The target is the thiamine biosynthesis protein ThiS from Desulfovibrionaceae.

Target sequence: MDIVMNGKNVEVAGSASLLDLLELNGIDSDTVVIELNGQIIPSVEFDSVELNNGDHLEVLRFVGGG

Starting antibody Fv, with heavy and light chains each numbered sequentially: VH: QVQLVQSGAEVKKPGSSVKVSCKASGGTLSDSEVSWVRQAPGQGLEWMGWIVPELGYINYAQKFQGRVIITADESSNTAYMELNSLKSEDTAVYYCAKTPVERITIFSTTPFPLETIWGQGTMVTVSS VL: DIVLTQTPLSLPVSLGDQASISCRSSQSVVHSNGIQYLHWYLQKPGQSPKLLIYKVSNRASGVPDRFSGSGSGTDFTLKISRVEAEDLGVYFCSQLFSIDSITFGAGTKLELK

This is the structural model for those sequences.
Amino acid sequence: MDIVMNGKNVEVAGSASLLDLLELNGIDSDTVVIELNGQIIPSVEFDSVELNNGDHLEVLRFVGGG
Amino acid sequence: QVQLVQSGAEVKKPGSSVKVSCKASGGTLSDSEVSWVRQAPGQGLEWMGWIVPELGYINYAQKFQGRVIITADESSNTAYMELNSLKSEDTAVYYCAKTPVERITIFSTTPFPLETIWGQGTMVTVSS
Amino acid sequence: DIVLTQTPLSLPVSLGDQASISCRSSQSVVHSNGIQYLHWYLQKPGQSPKLLIYKVSNRASGVPDRFSGSGSGTDFTLKISRVEAEDLGVYFCSQLFSIDSITFGAGTKLELK
């Protein structure tokens, strides 16, 4: 399936959750904030939210912390 | 070039609230995390929470959950921290700090340099 | 919460000395991507903190090369090869292992003997 991630087209394997996407790409789920189709997704829900063709993701990592 | 200018010092009574502003100039808050960190006199640094103004994402340190409200106004390029139910233990200098957020690309290995900018601090004194 | 323990809490030096400051975390701060968001700040008297070293070993813009950071996992070190008067102040380490677990060390005061 095809999704838009941070404004770029990305091909993802068929059935995938947000957590699957992060793990496949070596991204620690507790280091990022995800907005899916305009909605913030809490990290506790990453394993239950399935990706669909045409989904729009913003994935941001916090690096400073103050 | 980017500067964070905070509102002036405040003297408050126990049980009241304080709202500290943090205005960015020479840059924008929209692609940044804005953290609030306090320092009691003679003490270390304590993280209170942060906001990503672009997303409206807010996260609070557990200690402050229920007492702190962090907001941002992108049109005025200003972040705010409001602390309610003040106690004498809340006497501290309150800092805002701005760090660019990292947008993750699945295939990027480009290093992301960190640039954290701190405001000048706002002294809040809580006394009866 | 991840506790950062700094040693020493006070480090008296003479100008020109080498200085070494330790930061130990209560658990590993290595992310699955191999990156460690362990930072060092300097707070000079009467000033706000300023970023000195980010991601263990990278100097922030304008930071002299006499400052170096090293370490991995739980043990991190900040070194100053030759202390100058402008280096005096309190040094803090910080960590960001997860977005809800941001902590600072208690600080190390670098001061003249």
């Amino acid at each position: 399936m095809d999704i838009v991630m941070n404004g770029k087209n990305v091909e993802v394997a068929g059935s995938a959750s947000l957590l699957d996407l992060l793990e496949l790409n070596g991204i620690d789920s507790d280091t990022v904030v995800i907005e899916l189709n305009g909605q913030i997704i809490p990290s506790v829900e990453f394993d239950s939210v399935e990706l669909n063709n045409g989904d729009h993701l913003e994935v941001l990592r916090f690096v400073g912390g103050g | 070039q980017v500067q964070l200018v905070q509102s002036g010092a405040e003297v408050k009574k126990p049980g009241s609230s304080v709202k500290v502003s943090c205005k960015a100039s020479g840059g924008t808050l929209s692609d940044s995390e804005v953290s609030w960190v306090r320092q009691a006199p003679g003490q270390g640094l304590e993280w209170m929470g942060w906001i990503v103004p672009e997303l409206g994402y807010i996260n609070y340190a557990q200690k402050f959950q229920g007492r702190v409200i962090i907001t941002a106004d992108e049109s005025s390029n200003t972040a705010y921290m409001e602390l309610n139910s003040l106690k004498s233990e809340d006497t501290a200098v309150y800092y805002c700090a701005k760090t660019p957020v990292e947008r993750i690309t699945i295939f990027s290995t480009t290093p992301f340099p960190l640039e954290t900018i701190w405001g000048q601090g706002t002294m809040v004194t809580v006394s009866s | 919460d991840i506790v950062l323990t700094q040693t020493p809490l006070s480090l008296p030096v003479s100008l020109g000395d080498q200085a070494s400051i330790s930061c130990r975390s209560s658990q590993s701060v290595v992310h699955s991507n191999g990156i460690q968001y362990l930072h060092w700040y300097l707070q000079k008297p009467g000033q706000s903190p300023k970023l000195l070293i980010y991601k263990v070993s990278n100097r922030a813009s304008g930071v002299p090369d006499r400052f170096s950071g090293s370490g991995s996992g739980t043990d991190f070190t900040l070194k100053i090869s030759r202390v100058e008067a402008e280096d005096l102040g309190v040094y803090f380490c910080s960590q960001l292992f997860s977005i809800d677990s941001i902590t600072f060390g208690a600080g190390t005061k670098l001061e003249l003997k």

Every structure and binding verdict here is a computed prediction, not a measurement.

Which way does predicted binding move with heavy I104L + light S32T? Nowhere; it stays about flat, and the starting design remains our reference. Heavy L104 keeps its backbone hydrogen bonds to target N6 and V59 but loses touch with target V32. Light T32 still bonds to target D28, though no longer to G26. Both substitutions are conservative, and the surviving bonds apparently suffice.

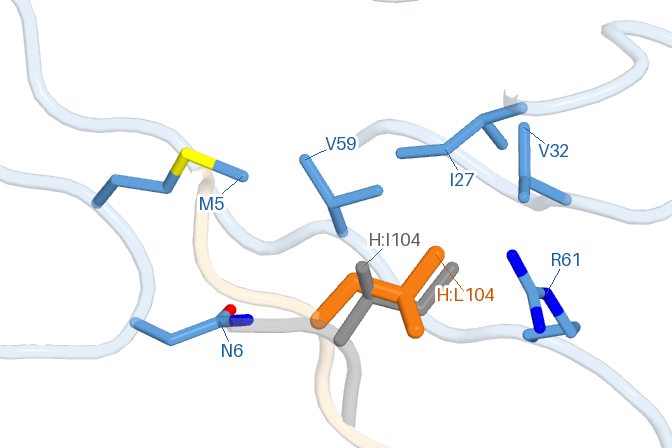
Heavy I104L, old side chain gray and new orange, with target M5, N6, I27, V32, V59 and R61 in blue. In every panel, a dashed line is a polar contact in that particular model; some don't hold up in repeat predictions, and the text doesn't count them.

Is heavy Y57F + light I99V harmful or helpful to the modelled complex? Neither; it is roughly neutral. In the reference, heavy Y57 rests against target V33 and F62, while light I99 meets target T31 and F62 and bonds to the D30 backbone. The variant cannot be placed reliably, so we cannot say how these slightly smaller side chains fit.

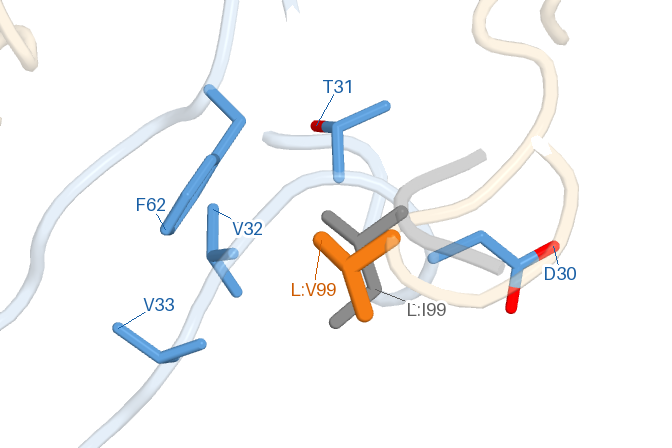
Light I99V beside target D30, T31, V32, V33 and F62.

Would you call light L96A better, worse or a tie? A predicted tie. The leucine touches target F62, and alanine removes most of that side chain. This hints that the contact is dispensable, although the variant's binding geometry is uncertain.

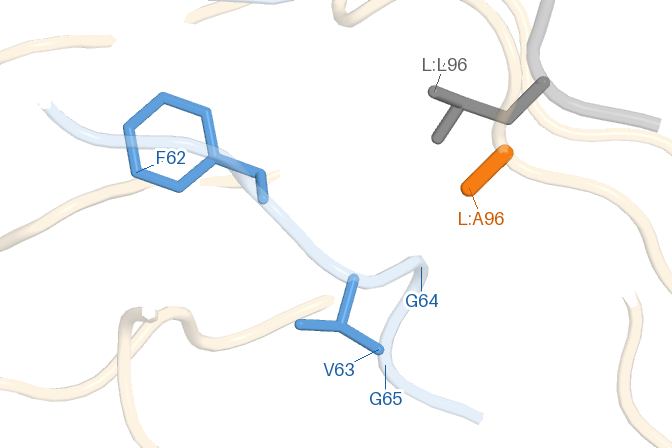
Light L96A with target F62, V63, G64 and G65.

Might heavy E33D + heavy E102D make this a weaker binder? Not weaker, just about equivalent in the prediction. Heavy E33 hydrogen-bonds to the backbone of target V63, G64 and G65, and heavy E102 pairs backbones with target R61. Aspartate keeps the charge with less reach, but no dependable structure shows which bonds survive.

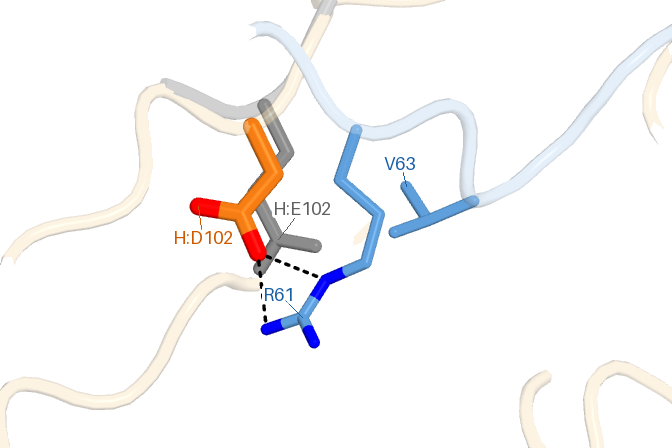
Heavy E102D near target R61 and V63.

Does heavy E33D + heavy S35G help or hurt predicted binding? Neither. Heavy D33 still touches target F62 but loses its bonds to the target's tail, and heavy position 35 only grazes that tail before and after. Light Y41 also lets go of target G66. These contacts seem to matter less than their appearance suggests.

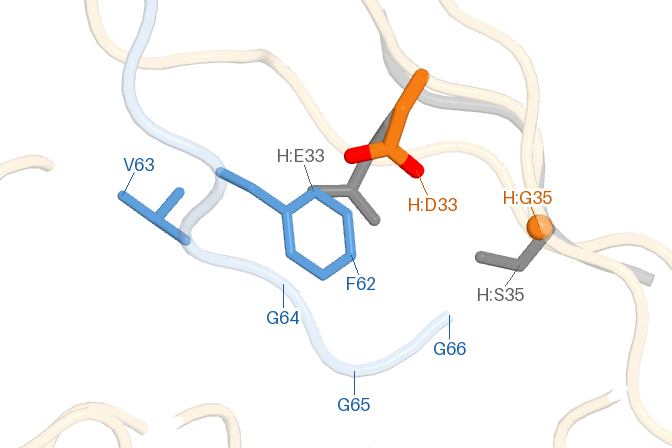
Heavy E33D + heavy S35G along target F62 through G66.

What does light F97M do to predicted affinity? It leaves it essentially unchanged. The phenylalanine merely brushes target T31, and the methionine merely brushes target D30, so there is probably little at stake. Heavy E33 again loses its hydrogen bonds to the tail without an evident penalty.

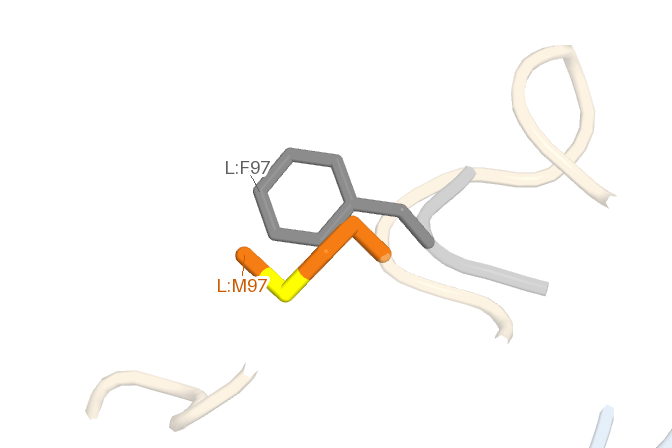
Light F97M, with no target residue close enough to draw.

In which direction does light Y37R + light L96M move computed binding? Neither up nor down, so the starting design is still the reference. Light Y37 lies against target R61 and V63; arginine gains a bond to the target F62 backbone but puts positive charge near R61. Light M96 extends its contacts from target F62 to T31, V63 and G64. Added packing and charge repulsion may offset each other.

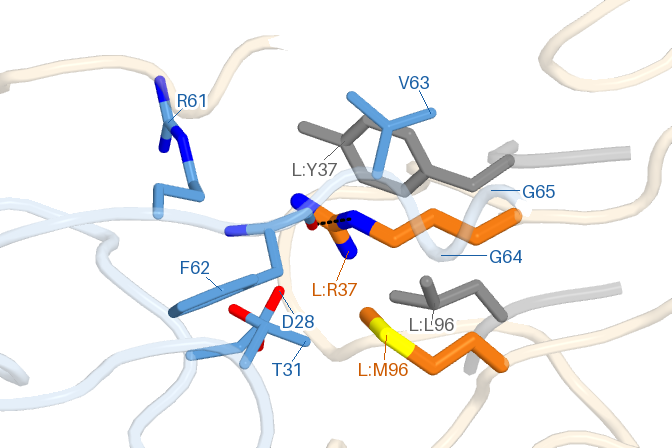
Light Y37R + light L96M among target D28, T31 and R61 through G65.

Is heavy E102R + light I99E harmful or helpful? Harmful, the prediction says, and we discard it. With no trustworthy placement, we must reason from the reference. Arginine at heavy 102 would face target R61, while glutamate at light 99 would sit near target D30 and replace a hydrophobic contact with F62. Either meeting of like charges could be responsible.

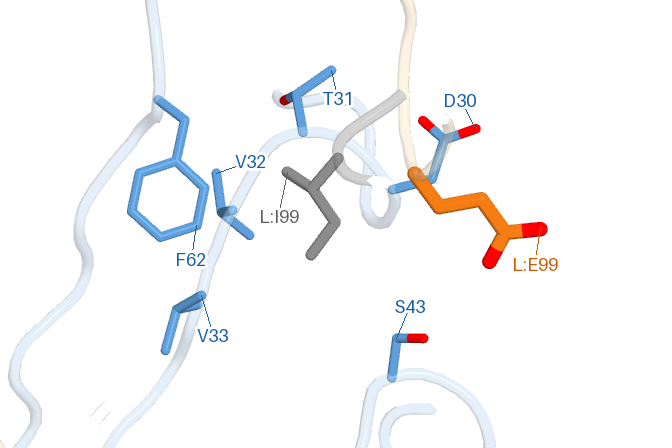
Light I99E laid onto the earlier design's pose, with target D30 through V33, S43 and F62.

Better, worse or a tie for heavy F107Y + light H31K? Better in the prediction, and this becomes the reference. Heavy F107 has no steady contact, whereas tyrosine reaches target V10. Light H31 touches target T31; lysine keeps that contact, adds target D28 and forms a salt bridge with D30. A positive charge plausibly suits this acidic patch, though this round cannot divide the credit.

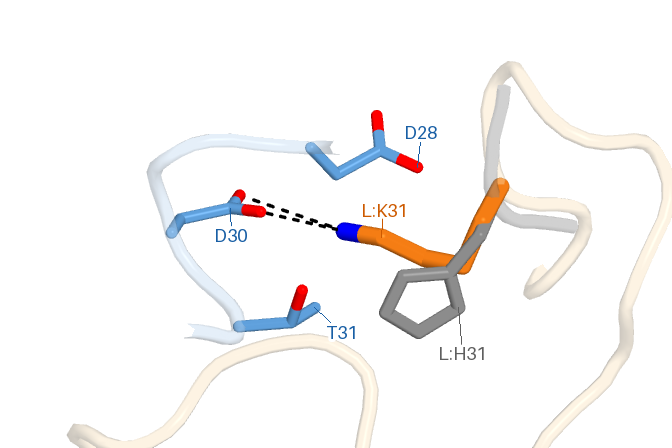
Light H31K with target D28, D30 and T31.

Could you tell me whether heavy Y57N weakens the binder? It is predicted to be stronger, in fact, and we carry it forward. The smaller, polar asparagine keeps target V33 and exchanges F62 for I40, while heavy W50 gains contact with target V33. Removing the ring may let its neighbours settle better, but the contacts offer no clear explanation.

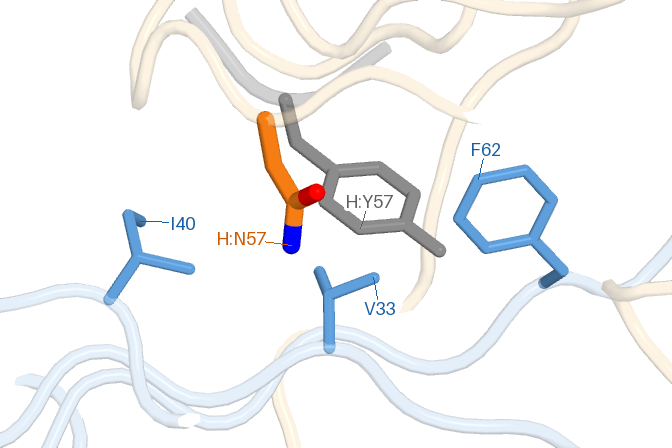
Heavy Y57N beside target V33, I40 and F62.

Does heavy V101T + heavy R103D help or hurt? It hurts predicted binding badly, and the reference stands. Heavy V101 lies on target L60 and F62, and heavy R103 forms a salt bridge with target E58 while touching N6 and L60. The variant has no reliable structure, but it plausibly puts a hydroxyl on a hydrophobic surface and an acid opposite an acid. We cannot separate those costs.

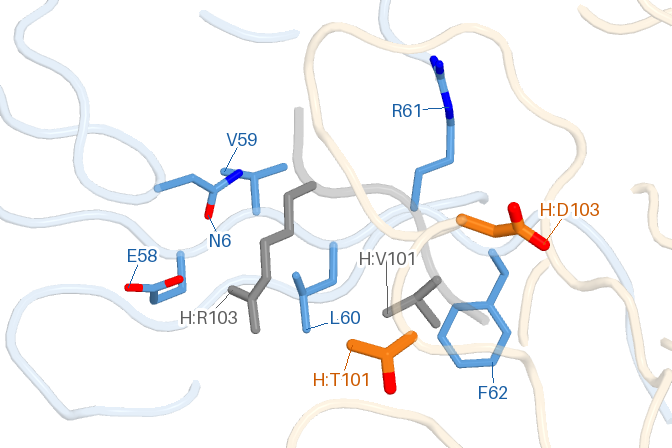
Heavy V101T + heavy R103D laid onto the earlier design's pose, with target N6 and E58 through F62.

What does light S32K + light S98Y do to expected affinity? It lowers it sharply, so neither is kept. Light K32 retains the backbone bond to target D28 but loses the one made by the serine hydroxyl. Light Y98 gives up the serine's contact with target D30, and neighbouring light I99 loses its backbone bond there. Small side chains may fit this patch in a way that extra positive charge cannot replace.

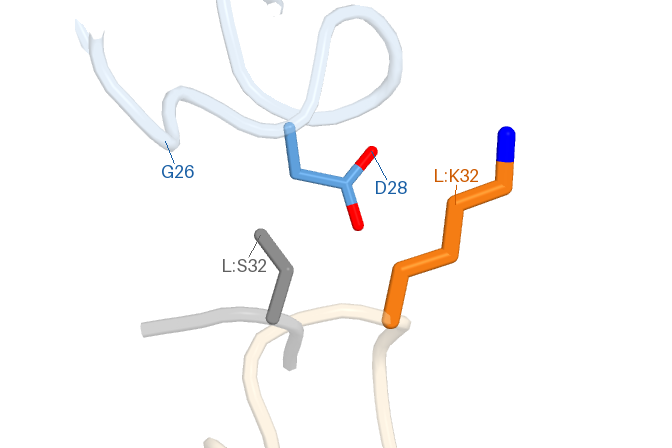
Light S32K near target G26 and D28.

Which way does predicted binding go with light K31Y? Downward, so lysine stays. Tyrosine still touches target D28 and T31 but cannot make the salt bridge with D30. Because this substitution comes alone, it supports the idea that the charge at light 31 contributes something beyond packing.

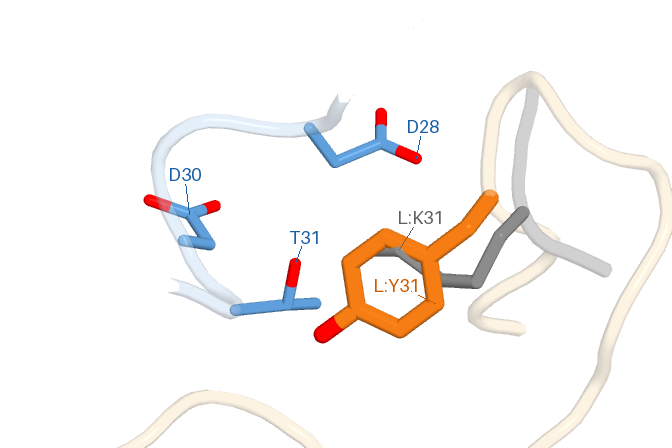
Light K31Y with target D28, D30 and T31.

Is light L96R + light I102M harmful or helpful to the modelled complex? Roughly neutral, and the reference is unchanged. Light R96 keeps target F62, trades G64 for G65 and gains a backbone bond with G66. Light M102 loses the isoleucine's contact with target G65. The glycine tail seems flexible enough to change partners without much gain or loss.

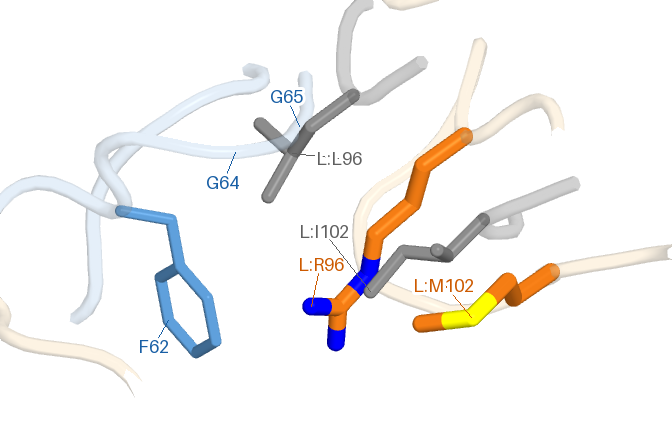
Light L96R + light I102M beside target F62, G64 and G65.

How would you tag heavy L55F + heavy T105D: better, worse or tie? Predicted better, and we adopt both. Heavy L55 touches target E35, I40 and L60, and the broader phenylalanine also covers V33 and E58. Heavy T105 only skims target M5, N6 and K8, whereas aspartate forms a salt bridge with K8. Wider packing, charge pairing or both could explain the gain.

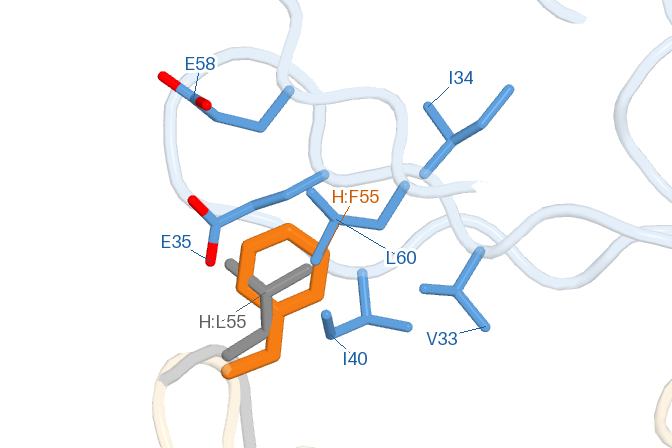
Heavy L55F among target V33, I34, E35, I40, E58 and L60.

The best design overall carries heavy L55F + heavy Y57N + heavy T105D + heavy F107Y + light H31K, and it is predicted to bind far better than the start.

Final sequence: VH: QVQLVQSGAEVKKPGSSVKVSCKASGGTLSDSEVSWVRQAPGQGLEWMGWIVPEFGNINYAQKFQGRVIITADESSNTAYMELNSLKSEDTAVYYCAKTPVERIDIYSTTPFPLETIWGQGTMVTVSS VL: DIVLTQTPLSLPVSLGDQASISCRSSQSVVKSNGIQYLHWYLQKPGQSPKLLIYKVSNRASGVPDRFSGSGSGTDFTLKISRVEAEDLGVYFCSQLFSIDSITFGAGTKLELK

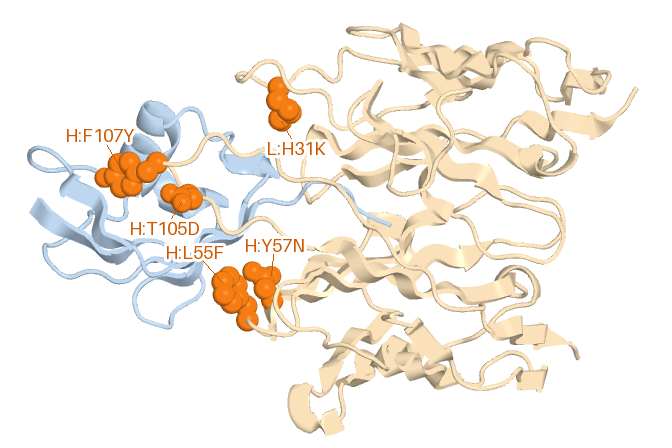
The whole final complex, with the target pale blue, the binder pale orange and side chains that differ from the start as orange spheres.

So what does ThiS want from a binder? The predictions favor hydrophobic cover over target V33, I40, L60 and F62, supplied by heavy W50, V52, F55 and V101, with asparagine preferred to tyrosine at heavy 57. Heavy CDR3 carries much of the interface: heavy E102 and I104 pair backbones with target R61 and V59, while the bulky heavy I106 and Y107 rest on target V10.

Around that surface, the favored design matches charges: light K31 with target D30, heavy R103 with target E58, heavy E102 with target R61, and heavy D105 with target K8. Only the first is tested by a lone substitution. It also keeps small serines at light 32 and 98, next to target D28 and D30.

The predictions argue against removing the charge at light 31. Judging from paired substitutions, they also discourage reversing the charges at heavy 102 and 103, making heavy 101 or light 99 polar, and putting large side chains in place of those serines. Rearranging contacts along the target's glycine tail brings little predicted benefit.